User: The target is bacterial serine acetyltransferase.

Target sequence: MWTLLKEDWKTYQRPLLAQGFWALQIHRFGTGRLRFRSKLIRVPWGIVLQLLIKMSEILFGIYLGKDARIGRRFRIEHFGTIIVHNRAIIGDDVTIRQGVTIGMRSVERALEAPVIGSRVEIGAGAKILGNVRVGDDSAIGANAVVLQDVPPHSLAVGVPAIIKPRRGAGTPAEAAALG

Starting minibinder: DEEKKKYLKAMSDVLDDALNGNMDDEDAYDRYFLLAQEFSLKFPDVEFVALFDLPEYQEFKKKVAEREAQ

Computed backbone of the complex, before any changes:
Amino acid sequence: MWTLLKEDWKTYQRPLLAQGFWALQIHRFGTGRLRFRSKLIRVPWGIVLQLLIKMSEILFGIYLGKDARIGRRFRIEHFGTIIVHNRAIIGDDVTIRQGVTIGMRSVERALEAPVIGSRVEIGAGAKILGNVRVGDDSAIGANAVVLQDVPPHSLAVGVPAIIKPRRGAGTPAEAAALG
Amino acid sequence: DEEKKKYLKAMSDVLDDALNGNMDDEDAYDRYFLLAQEFSLKFPDVEFVALFDLPEYQEFKKKVAEREAQ
């Protein structure tokens, strides 16, 4: 998708130098395999993809699951210890930071993954775990552990996260609190 | 409009095919995702994640989970 690549390029200030940009391009490359029904194309493509994903884990500390469904203008600020589950669904204009886990709650429930709405800001080190829905225009504080649904226009902070109204969207204080 | 209805019908048809046994459930998830991605790219006012909140998609997920639990 030329549109996705153009938007990703514009999303990052220096895309060629941003580890998050490259991790995202690897993921978008992997999604391309789904256009083909032939296993003669999909299986070799998937093997190359898994090698690239492993390299992203080693070089950047970023794991974007090959089957994660990631929307437009996905912004990864910084790098390191970032994990996005294979079954996660992520909307448009979402920002994540270093140390973020969007994943499973337990190995017994490995297929339960979060759904993140659009325009969500996820602070450094936050853990969003299990079958939870984060509503549009919400923010997740740094190091918060989110184990329950977050309504739209809300702020989730703490361990376990407590839901508050989001009142400081876009302020320097909020930006600092997200890390 | 007419083109948006085409996308919604195509997405619905994919889920119906899987429920009728004409398509593997994983193939249906993949096809639905590709259609949702195309739809949201072509029509900027259509939110990608909202297409996964649609009642028909949620019902499909529920039926697949019920089959896997048996």

Reply: All structures and outcomes here come from a predictive model, and none from binding measurements.

User: What does Asp53Gln do to the starting design?

Reply: The predicted likelihood of binding stays about the same. Asp53, in the binder's third helix, forms a salt bridge with the target's Arg133, whereas neutral glutamine only brushes Arg133 and Val115. That charge pair appears dispensable, and the starting design remains the incumbent.

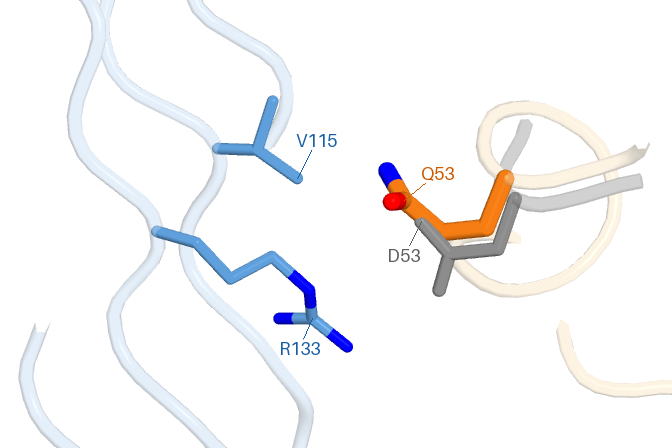
Asp53Gln near the target's Val115 and Arg133, with the old side chain gray, the new one orange and target residues blue. Only one of the repeated predictions is pictured each time, with dashes for its possible hydrogen bonds; the description keeps to bonds found in a majority of the models.

User: What about Glu68Lys, in the fourth helix?

Reply: The model sees no real difference. Glutamate grazes the target's Leu111, and lysine rests against it more fully, presumably through its long hydrocarbon stem. The closer contact brings no advantage, so Glu68 stays.

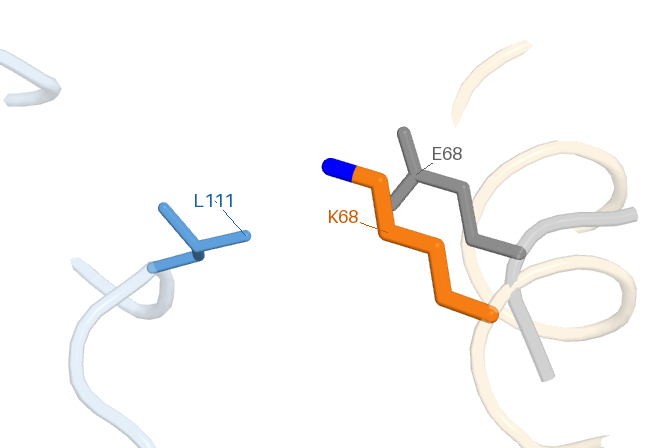
Glu68Lys beside the target's Leu111.

User: And Asp30Phe?

Reply: This design is less likely to bind, by the model, and is dropped. Asp30, in the second helix, lies against the target's Leu34 and pairs with its Arg42. With phenylalanine, the model cannot place the binder reliably, so there are no new contacts to interpret. A bulky, uncharged ring probably suits this arginine-rich patch less well than a small carboxylate does.

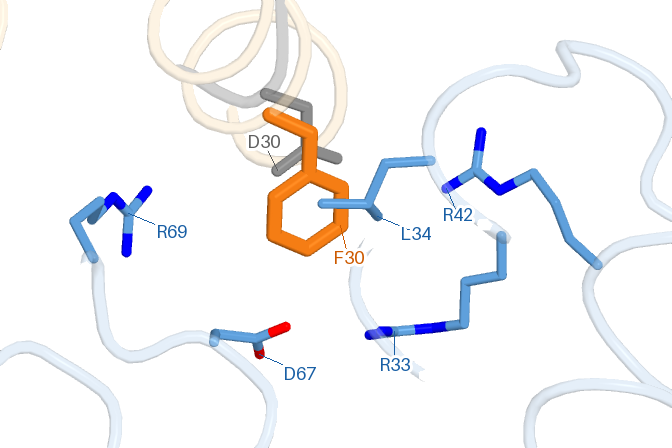
Asp30Phe with the target's Leu34, Arg42, Asp67 and Arg69.

User: How does Phe33Val/Asp53Asn fare?

Reply: Binding becomes less likely in the prediction, and neither substitution is kept. Phe33, in the second helix, sits against the target's Thr31, Leu34 and Arg69. Valine is much smaller, and asparagine removes the charge that pairs with the target's Arg133. The resulting placement is too uncertain to read. Since glutamine is tolerated at 53, the lost ring is the stronger suspect, though this pair cannot establish that.

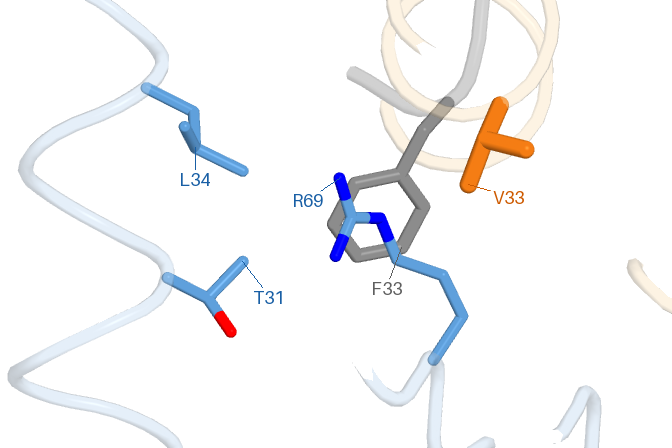
Phe33Val with the target's Thr31, Leu34 and Arg69.

User: What happens with Phe33Leu alone?

Reply: The model rates it less likely to bind than the incumbent, again without a dependable binding position. Leucine is hydrophobic, but it lacks the broad, flat face that phenylalanine offers the target's Thr31, Leu34 and Arg69. This suggests that size or aromatic shape matters here, and Phe33 is retained.

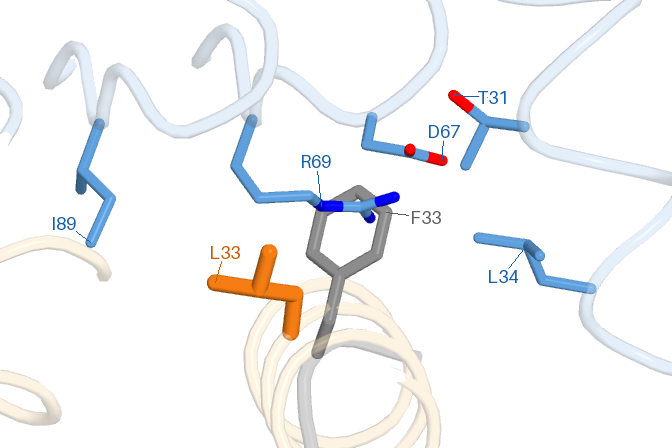
Phe33Leu with the target's Thr31, Leu34 and Arg69.

User: What does Val49Ile do?

Reply: It makes binding more likely, by the model, and becomes the incumbent. Val49, early in the third helix, lies over the target's Gly91 and Gly117. Isoleucine keeps those contacts and also reaches Ile89, Val115 and Ile116, while the binder's Glu47 gains a hydrogen bond to the target's Ser118. The wider nonpolar contact may help, as may the adjustment next to it.

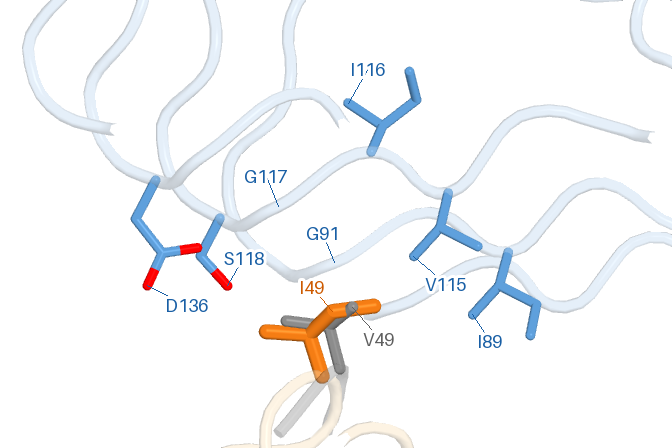
Val49Ile among the target's Ile89, Gly91, Val115, Ile116 and Gly117.

User: And Phe52Tyr on that background?

Reply: The predicted chance of binding rises, so Tyr52 is carried forward along with Ile49. Both the old and new rings, in the third helix, rest on the target's Ile89. Tyrosine adds a hydroxyl that could suit a partly exposed site, but the contacts do not explain the gain.

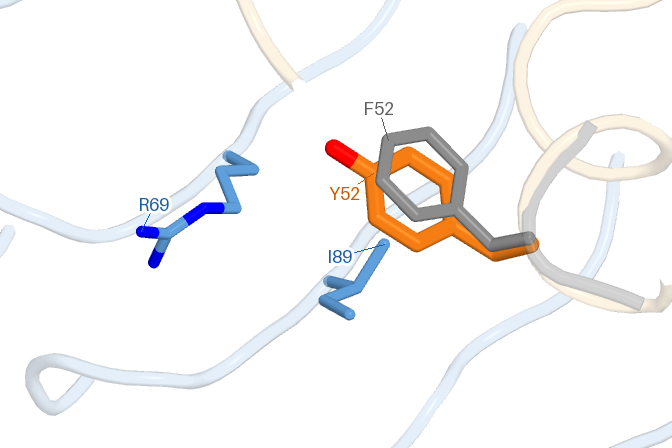
Phe52Tyr near the target's Arg69 and Ile89.

User: What comes of Ile49Ala/Lys61His?

Reply: By the model, the pair is more likely to bind, and it joins Tyr52 in the new incumbent. Alanine gives up isoleucine's broad reach and keeps only the target's Gly117. In the fourth helix, Lys61 merely skims the target's Val115 and Asn131, whereas histidine leans on Leu111 and hydrogen-bonds to its backbone. The binder's Phe48 also gains contact with the target's Ile70 and a backbone hydrogen bond with Asp92.

Histidine may supply a new anchor, or alanine may let the helix settle differently, but neither can be credited separately. A large side chain at 49 is evidently not essential in this setting.

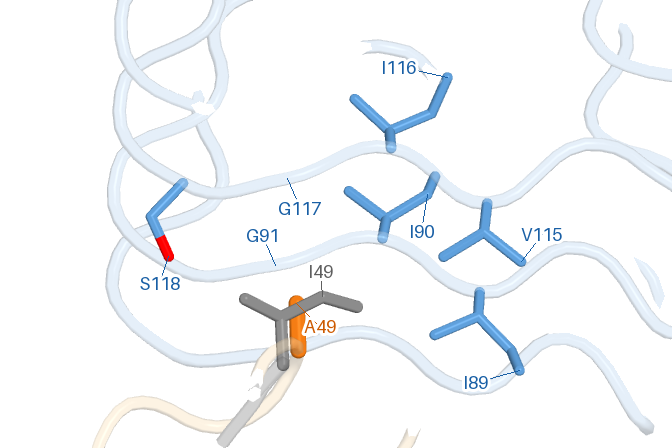
Ile49Ala with the target's Ile89, Gly91, Val115, Ile116 and Gly117.

User: How about Glu26Tyr?

Reply: This design is about as likely to bind as the incumbent, according to the model. Glu26, in the second helix, has a salt bridge to the target's Arg87. Tyrosine instead lies against Arg87 and Leu111, and the binder's Gln37 picks up the target's Leu4. The new packing may offset the lost charge pair. Glu26 stays.

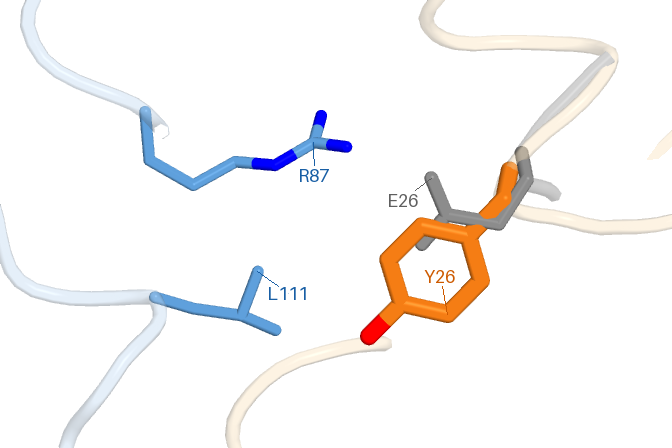
Glu26Tyr beside the target's Arg87 and Leu111.

User: What is the effect of Leu41Glu?

Reply: The prediction hardly moves, and the incumbent stands. Leu41, in the second helix, nestles against the target's Thr3, Leu4 and Arg72. Glutamate makes only glancing contact with Met1 and Leu4, and forms no salt bridge with Arg72. Leucine's packing here seems to contribute little that the design depends on.

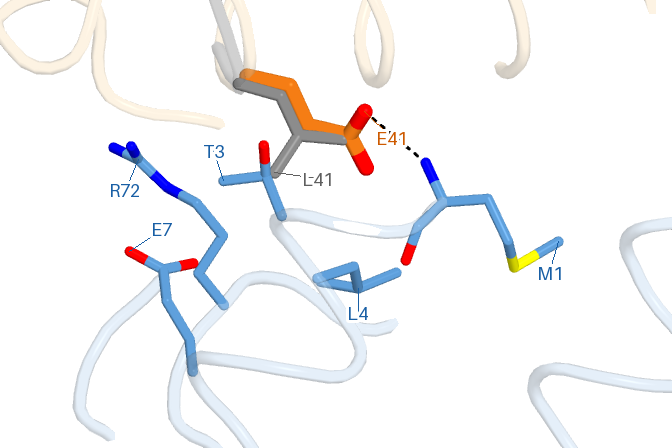
Leu41Glu near the target's Met1, Thr3, Leu4 and Arg72.

User: And Asp27Thr/Glu47Gly?

Reply: Together they leave the modelled likelihood of binding essentially unchanged, and they are not adopted. Asp27, in the second helix, only grazes the target's Arg42 in the incumbent, and threonine has no consistent partner. Glu47, in the loop before the third helix, pairs with the target's Arg119 but also sits near the negative Asp136. Glycine loses both the attraction and the repulsion, which may roughly cancel, and just brushes Asp92. Elsewhere, the binder's Gln37 meets the target's Leu4, and its Ala65 meets Leu111.

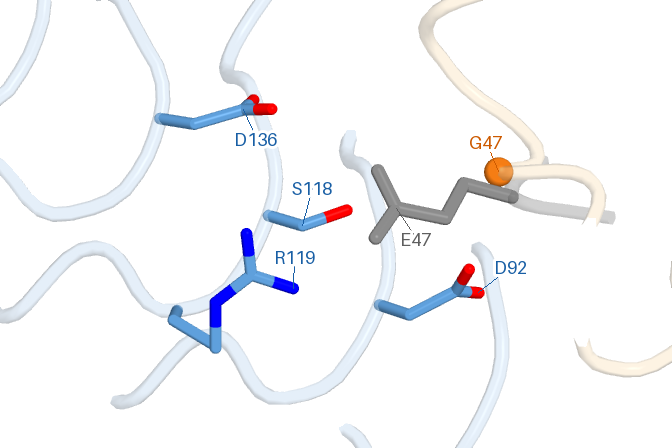
Glu47Gly with the target's Asp92, Arg119 and Asp136.

User: What about Leu34Ile/Leu41Glu?

Reply: The model finds binding neither more nor less likely, so both leucines remain. At binder position 34, in the second helix, isoleucine preserves leucine's contacts with the target's Leu34 and Arg35, as a similarly sized hydrophobic residue might. Glu41 keeps the target's Leu4 but loses Thr3 and Arg72, and the binder's Gln37 again reaches Leu4. This fits the tolerance of glutamate alone at 41.

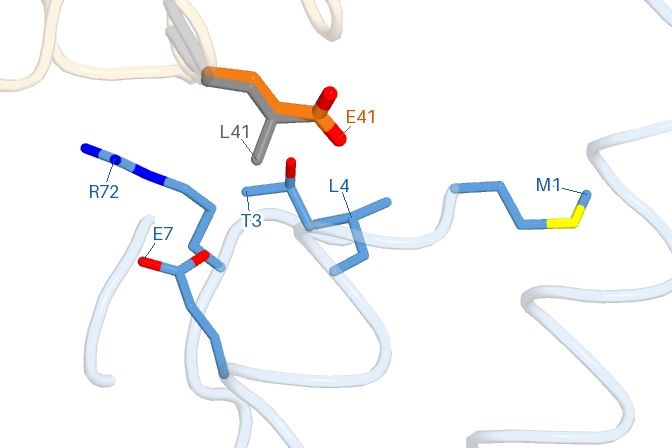
Leu41Glu with the target's Thr3, Leu4 and Arg72.

User: How does Leu41Phe/Ala49Pro turn out?

Reply: It is far less likely to bind, by the model, and is set aside. Phe41 touches the same target residues as leucine, Thr3, Leu4 and Arg72, while Pro49 adds Gly91 to alanine's contact with Gly117. The binder's Tyr29 gains a backbone hydrogen bond with the target's Arg69, and Glu47 bonds to Ser118. However, Phe33 loses the target's Leu34, and Phe48 loses its links to Ile70 and Asp92.

Rigid proline, which has no backbone amide hydrogen, may disturb the start of the third helix, or the larger ring at 41 may shift the binder. Either substitution could be responsible.

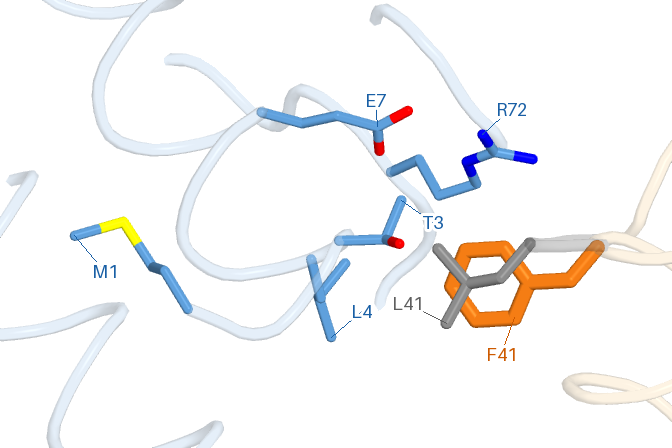
Leu41Phe with the target's Thr3, Leu4 and Arg72.

User: What does Glu47Gln do?

Reply: Predicted binding is about as likely as before, and Glu47 is kept. Neutral glutamine trades the salt bridge with the target's Arg119, and the unfavorable closeness to Asp136, for a hydrogen bond to Ser118. As with glycine, a charge here appears optional. The binder's Phe48 also loses the target's Ile70 and Asp92, so those losses alone probably do not explain the previous design's drop.

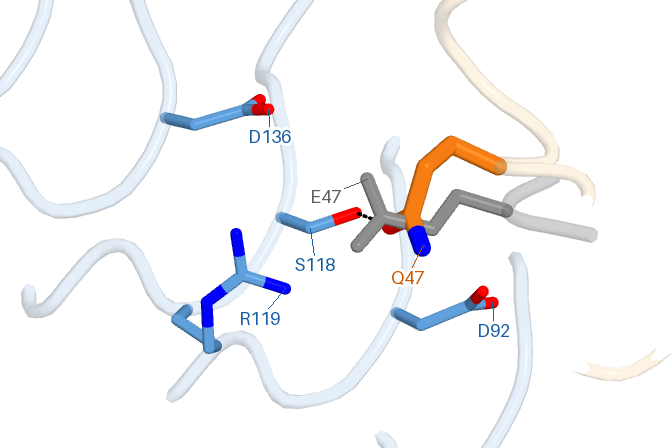
Glu47Gln with the target's Ser118, Arg119 and Asp136.

User: And Tyr57Glu?

Reply: The model makes this design much less likely to bind, and Tyr57 stays. The tyrosine, in the fourth helix, only lightly touches the target's Ile89. Glutamate has no stable target contact, although the binder's Val46 gains a backbone hydrogen bond with the target's Arg72. These small changes do not account for so large a fall. The ring may support the binder's own helix packing, a job for which a charged side chain is poorly suited.

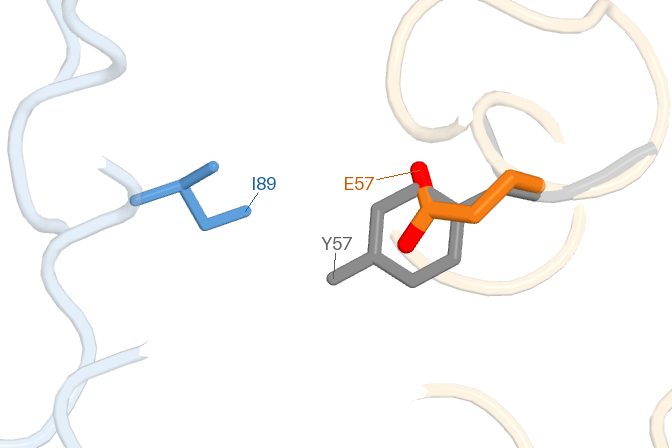
Tyr57Glu near the target's Ile89.

User: Which design is best overall?

Reply: The incumbent, which differs from the start by Val49Ala/Phe52Tyr/Lys61His. By the model, it is far more likely to bind than the starting design, and its interface is predicted with confidence.

Final sequence: DEEKKKYLKAMSDVLDDALNGNMDDEDAYDRYFLLAQEFSLKFPDVEFAALYDLPEYQEFHKKVAEREAQ

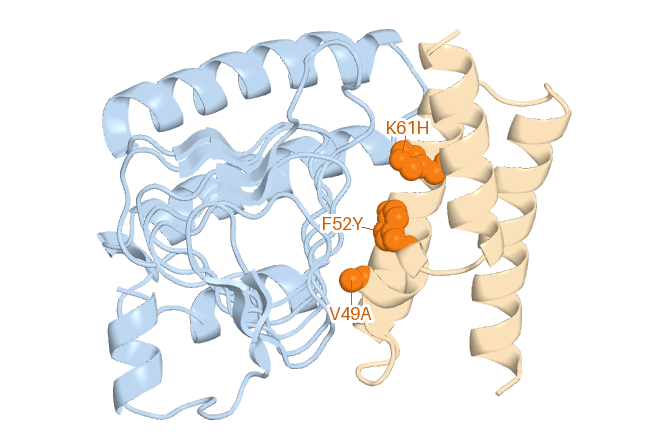
The final complex, with the target pale blue, the binder pale orange and side chains that differ from the start as orange spheres.

User: What does this target want from a binder?

Reply: In the binder's second helix, the predictions favor a small acidic residue at 30, facing the target's Arg42 and Arg69, and phenylalanine at 33, against Thr31, Leu34 and Arg69. In the third helix, they favor tyrosine at 52 over the target's Ile89. Phe48 lies along the target's Arg69, Ile70 and Gly71, though it is never varied. At 49, isoleucine improves on valine, and the best design combines alanine there with His61, which engages the target's Leu111.

Binder positions 26, 27, 34, 41, 47, 53 and 68 accept at least some substitutions with little predicted effect, even where a salt bridge is lost. The predictions argue against a bulky ring at 30, a smaller aliphatic residue at 33, and Phe41 combined with Pro49. They also strongly favor keeping Tyr57 over glutamate, despite how little it touches the target.